# Nanobody design against a Tolypothrichaceae addiction module antitoxin

Target sequence: MTESGPLALRITKSARKDLIDLLFKFFKQVMTKILLLPENPRPQDYKQLKGYSGVYRVNSGEYRILYTILEDAIEVFRVGKRNDDEVYENL

Starting nanobody, numbered sequentially along the chain: QVQLQESGGGLVQAGGSLRLSCAVSGIIFSTYFMYWYRQAPGKQRELVAIIATNGITLYADSAKGRFTISRDNTKNTVYLQMDNLKPEDTAVYYCNAYNESGDYWGQGTQVTVSS

Predicted starting complex, target first:
Amino acid sequence: MTESGPLALRITKSARKDLIDLLFKFFKQVMTKILLLPENPRPQDYKQLKGYSGVYRVNSGEYRILYTILEDAIEVFRVGKRNDDEVYENL
Amino acid sequence: QVQLQESGGGLVQAGGSLRLSCAVSGIIFSTYFMYWYRQAPGKQRELVAIIATNGITLYADSAKGRFTISRDNTKNTVYLQMDNLKPEDTAVYYCNAYNESGDYWGQGTQVTVSS
Repeated sequence: MTESGPLALRITKSARKDLIDLLFKFFKQVMTKILLLPENPRPQDYKQLKGYSGVYRVNSGEYRILYTILEDAIEVFRVGKRNDDEVYENL
Repeated sequence: QVQLQESGGGLVQAGGSLRLSCAVSGIIFSTYFMYWYRQAPGKQRELVAIIATNGITLYADSAKGRFTISRDNTKNTVYLQMDNLKPEDTAVYYCNAYNESGDYWGQGTQVTVSS
């Protein structure tokens, strides 16, 4: 009996820059959330972003993680503060 | 008491390989994300690799294709296989264990890559 394989994890260059800019203690909290997405792409706090089909978000404290669910992968493309309009720029 | 002990560092010529190990005691190892960081003289500590509790890995761009992180939960040990080493890989390498209960660091192991 074969289950579908786990999704791959992709982190875009922009999301990698967002992660590098995080304060050290928040980096690990955010990474914990990101690294668990391939096994659970829709955790309890997920939501689809209004006006953006196929774009999802989850939160880690004050930070919001934006991602897409592809056929074979989770792609994280932004990380930013929840109340910062910049996190939604260039979507 | 929590202990993280790195080993396997040393002097190697460019193009060579090393395997780092980090033996962990005093925690429930399988519940921790394991990290490798490195710090070269005069530079900031930088991430090398992560292995999550579910086995998913992440690598810094400088490590992709050359380094492999792995874990053995039966031995409470995380590894870093380092292949095709370059002089710019010279650094102290640190093992780090993280979850919501704790954030623990080893004392580091020196890796020196000569040309």

All structures and outcomes here are computer predictions, based on how a model scored the interface, and none was measured.

## CDR3 and CDR1 against the target helix

Round 1 made the CDR3 replacement N96L, which scored below the starting design. The binder's Asn96 had hydrogen-bonded to target Lys28. Leucine cannot do this and packed against target Phe24 instead, while binder Tyr35, Tyr37 and Asp103 stopped packing on Lys28. The asparagine probably helped hold the lysine among these side chains. The starting design remained the incumbent.

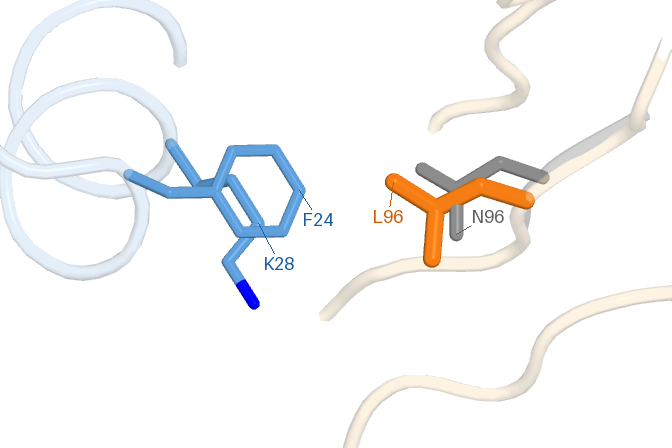
N96L near target Phe24 and Lys28, with the old side chain in gray, the new one in orange and target residues in blue. These views use one predicted model apiece and draw its polar contacts as dashes; the text goes by what most predictions agree on, which may be fewer bonds.

Round 2 tried F33Y+T53E and came out far behind in the prediction. In CDR1, Phe33 had lain against target Thr32, Leu35 and Leu36, and tyrosine lost Leu36. Position 53 in CDR2 only grazed Leu36, whether as threonine or glutamate. The binder also lost the hydrogen bond from Asn54 to the target's Leu35 backbone and the packing of Asp103 on Lys28. This round alone could not divide the blame, and both replacements were dropped.

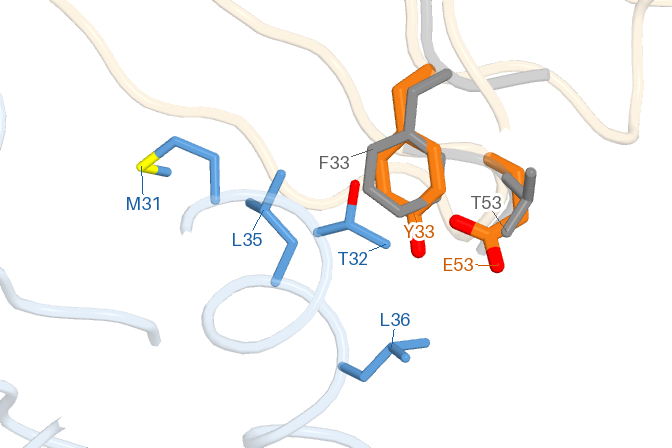
F33Y+T53E beside target Thr32, Leu35 and Leu36.

## CDR2 and the patch around target Arg16

In round 3, F33L+L58Y was superior by the score and became the incumbent. Leu33 kept only target Thr32, giving up both leucines. In CDR2, Tyr58 retained the old leucine's contacts with target Ile11 and Met31 and also reached Arg16. The binder's framework Asp61 gained a salt bridge to that arginine, although Asp103 no longer packed on Lys28. The new contacts suggested a benefit from the tyrosine, but the replacements had not been separated.

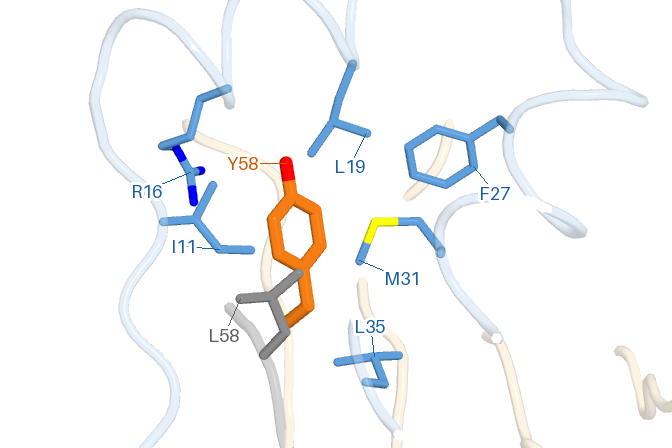
L58Y among target Ile11, Arg16, Leu19 and Met31.

Y58H, in round 4, scored below the new incumbent. Histidine still touched target Met31 but lost Ile11 and Arg16. Its smaller, more polar ring apparently could not span the patch that tyrosine covered.

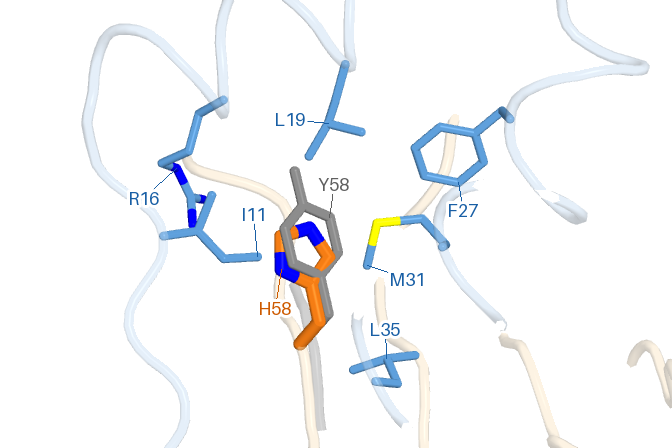
Y58H with target Ile11, Arg16 and Met31.

Round 5 tested Y58N, which was far inferior by the score. The model could not place this binder with confidence, leaving no new contacts to examine. A short amide was probably a poor substitute for a broad ring against target Ile11, Met31 and the side chain of Arg16.

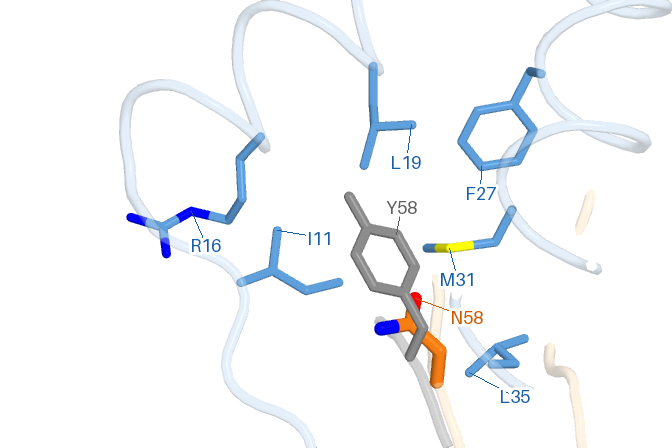
Y58N shown against target Ile11, Arg16 and Met31.

## Polar contacts at target Leu35, Glu39 and Lys28

The CDR2 replacement N54S came out behind in the prediction in round 6. The incumbent's Asn54 hydrogen-bonded to the target's Leu35 backbone and to Glu39, whereas serine merely rested against Glu39. Binder Ala52 also lost Leu35. Elsewhere, binder Leu33 gained Leu35, Tyr35 hydrogen-bonded to target Thr32, and Tyr98 packed on Thr32. These additions evidently did not make up for the losses.

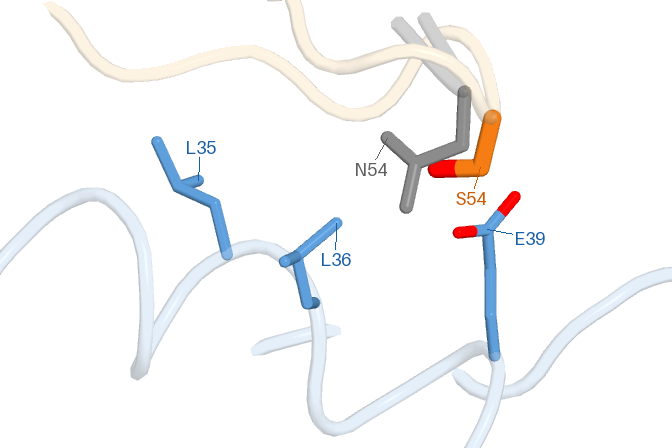
N54S next to target Leu35 and Glu39.

Round 7 changed CDR3 with Y98V+D103L, which was expected to hurt binding badly. No reliable pose emerged. Binder Tyr98 had packed along target Lys28, and Asp103 had formed a salt bridge with it. Removing the ring and the countercharge together plausibly left the lysine poorly accommodated, though the cost of each was unknown.

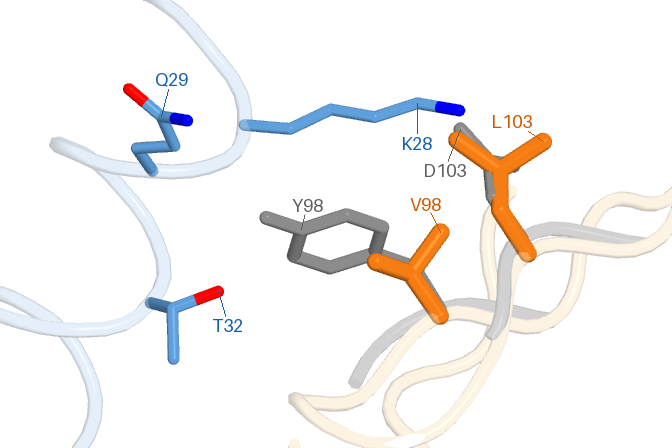
Y98V+D103L laid onto the earlier design's pose, near target Lys28, Gln29 and Thr32.

In round 8, Y35R+N54R scored far below the incumbent, again without a dependable pose. Arginine at binder position 35 would put positive charge where tyrosine had packed on target Lys28. At position 54, it would displace the short amide that bonded to the Leu35 backbone, even if nearby Glu39 might welcome its charge. Either replacement could have contributed.

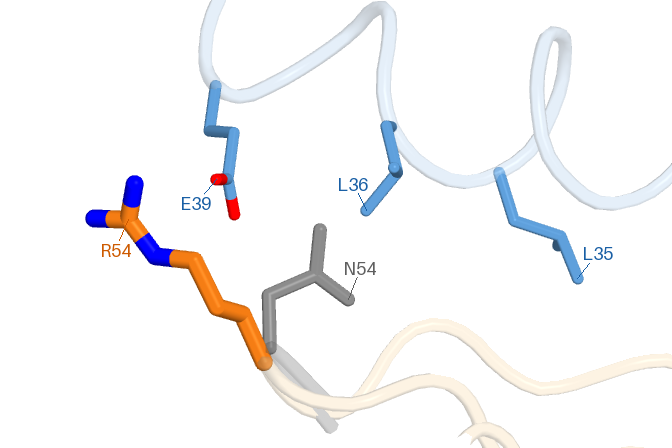
N54R laid onto the earlier design's pose, near target Leu35, Leu36 and Glu39.

## CDR2 and CDR1 along the hydrophobic face

Round 9 reversed an earlier replacement with Y58L and came out far behind in the prediction. Leucine held target Ile11 and Met31 but not Arg16, and the salt bridge from binder Asp61 disappeared. Binder Ile50 also lost target Phe27, and framework Trp105 lost Phe24. Since this variant was the starting design with only F33L, it pointed to Tyr58 as the source of the gain in round 3.

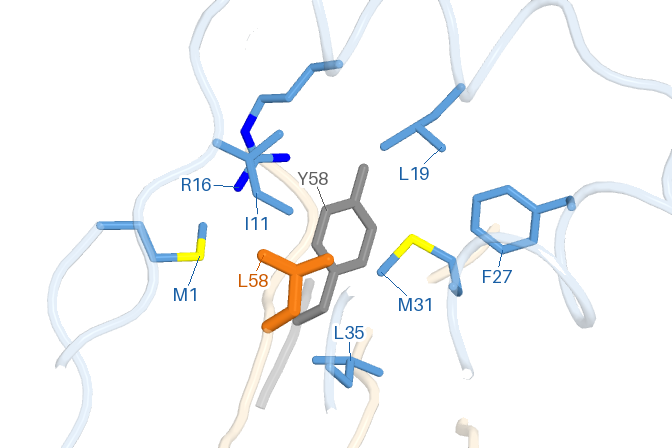
Y58L among target Ile11, Arg16, Phe27 and Met31.

With N54M, round 10 was inferior by the score. Like serine, methionine touched target Glu39 but made neither of the asparagine's hydrogen bonds, and binder Ala52 again lost Leu35. A shorter and a longer side chain had now both fallen short, suggesting that hydrogen bonding mattered more here than bulk.

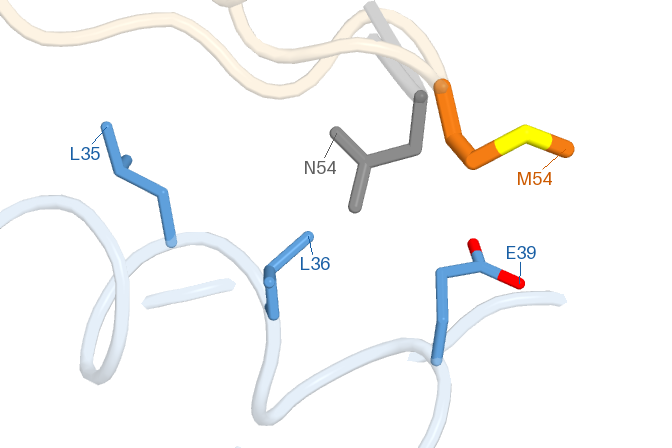
N54M beside target Leu35 and Glu39.

L33Q, in round 11, was expected to hurt considerably, and the pose shifted. Leucine had packed on target Thr32, while glutamine only brushed Thr32 and Leu36. Binder Tyr35 gained a hydrogen bond to Thr32, Ile50 met Thr32, and Ile56 met Leu36. However, framework Tyr37 lost target Phe24 and Lys28, and framework Leu47 lost Phe27. A polar amide seemed ill suited to this largely nonpolar spot.

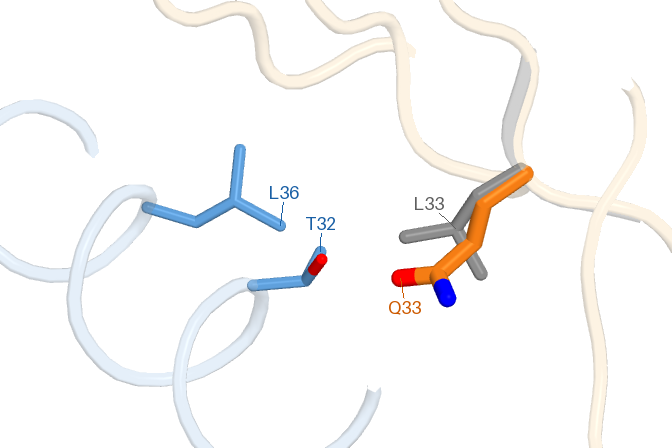
L33Q near target Thr32 and Leu36, with the old binder laid onto the new pose.

Round 12 combined A52N+N54Q in CDR2 and scored below the incumbent. Asn52 kept alanine's packing on target Leu35 and added a hydrogen bond to its backbone. Gln54 lost the bonds that Asn54 had made and simply packed on Glu39. Binder Tyr58 gained a hydrogen bond to target Arg16, while Ile56 lost target Leu9. Moving the backbone bond to position 52 did not preserve the score in this pairing.

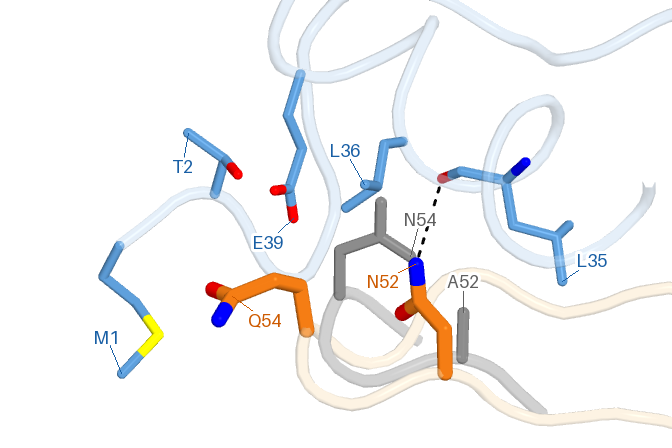
A52N+N54Q with target Leu35, Leu36 and Glu39.

In round 13, the reversion L33F came out ahead in the prediction and became the incumbent. Leucine had reached only target Thr32, and the restored phenyl ring covered Leu35 and Leu36 as well. The broader nonpolar contact was the likely benefit. With Tyr58 present, F33L had therefore been a handicap, masked in round 3 by its partner.

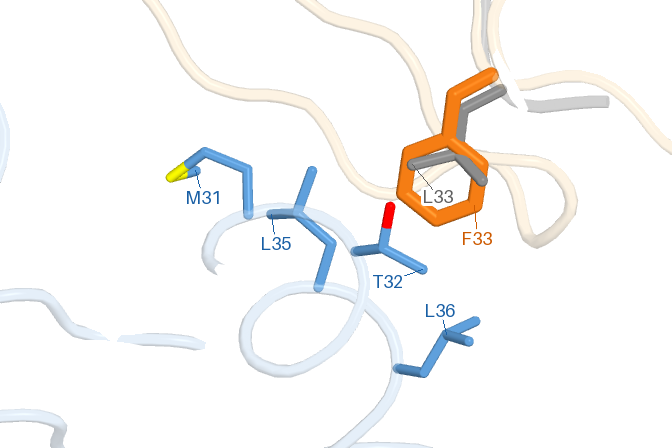
L33F against target Thr32, Leu35 and Leu36.

F33I was inferior by the score in round 14. Isoleucine retained target Thr32 and Leu35 but missed Leu36, and binder Ile50 lost its own contact with Leu35. As with leucine, hydrophobicity without the ring's reach appeared to be insufficient.

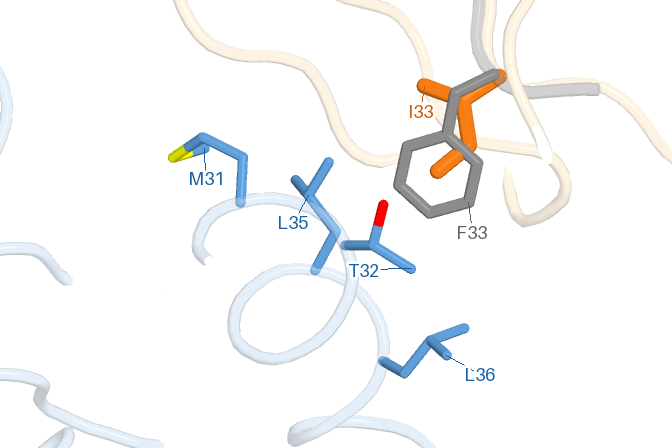
F33I beside target Thr32, Leu35 and Leu36.

Round 15 introduced I50K in CDR2, which scored far below the incumbent and left the model unsure where the binder sat. Ile50 had nestled against target Phe27, Met31 and Leu35. Lysine there would probably bury a charge among nonpolar side chains that could not compensate for it.

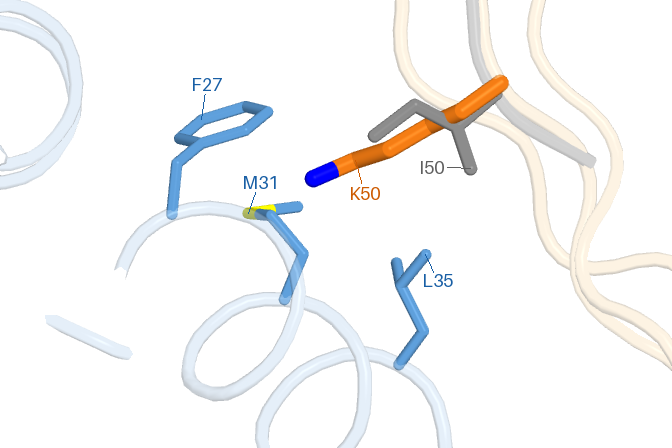
I50K laid onto the earlier design's pose, among target Phe27, Met31 and Leu35.

Round 16 tested F33Y alone, and it came out far behind in the prediction. As in round 2, tyrosine kept target Thr32 and Leu35 but lost Leu36. That loss did not explain the size of the drop, since isoleucine had also missed Leu36 at less cost. The added hydroxyl may have been awkward to fit or bury. F33Y could thus have accounted for round 2, leaving the effect of T53E unknown.

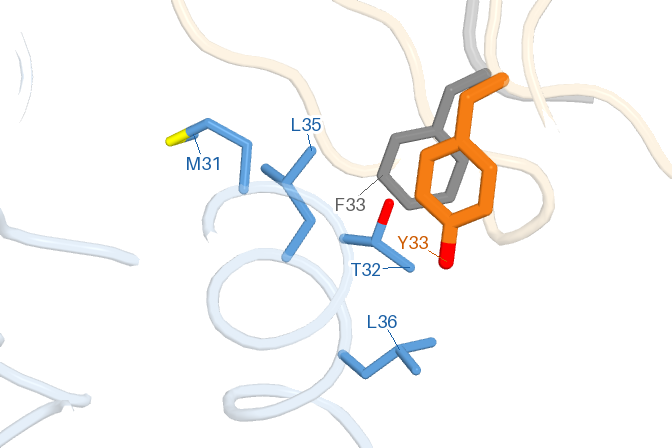
F33Y with target Thr32, Leu35 and Leu36.

## The whole interface

The best design came from round 13. It differed from the starting nanobody only by L58Y and scored above it, with a confidently predicted interface.

Final sequence: QVQLQESGGGLVQAGGSLRLSCAVSGIIFSTYFMYWYRQAPGKQRELVAIIATNGITYYADSAKGRFTISRDNTKNTVYLQMDNLKPEDTAVYYCNAYNESGDYWGQGTQVTVSS

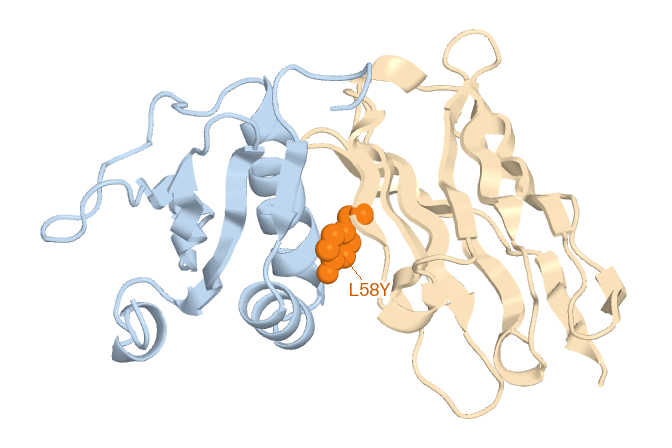
The final complex, with the target in pale blue, the binder in pale orange and the side chain that differs from the start as orange spheres.

The predictions favored a nonpolar center, with binder Phe33 across target Thr32, Leu35 and Leu36, and Ile50 against Phe27, Met31 and Leu35. At binder position 58 they favored tyrosine over leucine, histidine or asparagine. In the final model its ring met target Ile11, Arg16, Leu19 and Met31, while binder Asp61 and the Tyr59 backbone also engaged Arg16.

The preferred polar contacts were specific. Binder Asn54 bonded to the target's Leu35 backbone, and target Lys28 was held by a hydrogen bond from Asn96, a salt bridge from Asp103, and packing from Tyr35, Tyr37 and Tyr98. Framework Tyr37, Leu47 and Trp105 covered target Phe24 and Phe27, although these binder positions were never varied.

The predictions argued against a smaller or more polar side chain at binder position 33, even tyrosine, and against lysine at position 50. They also disfavored giving up Asn54 or stripping away the partners of target Lys28.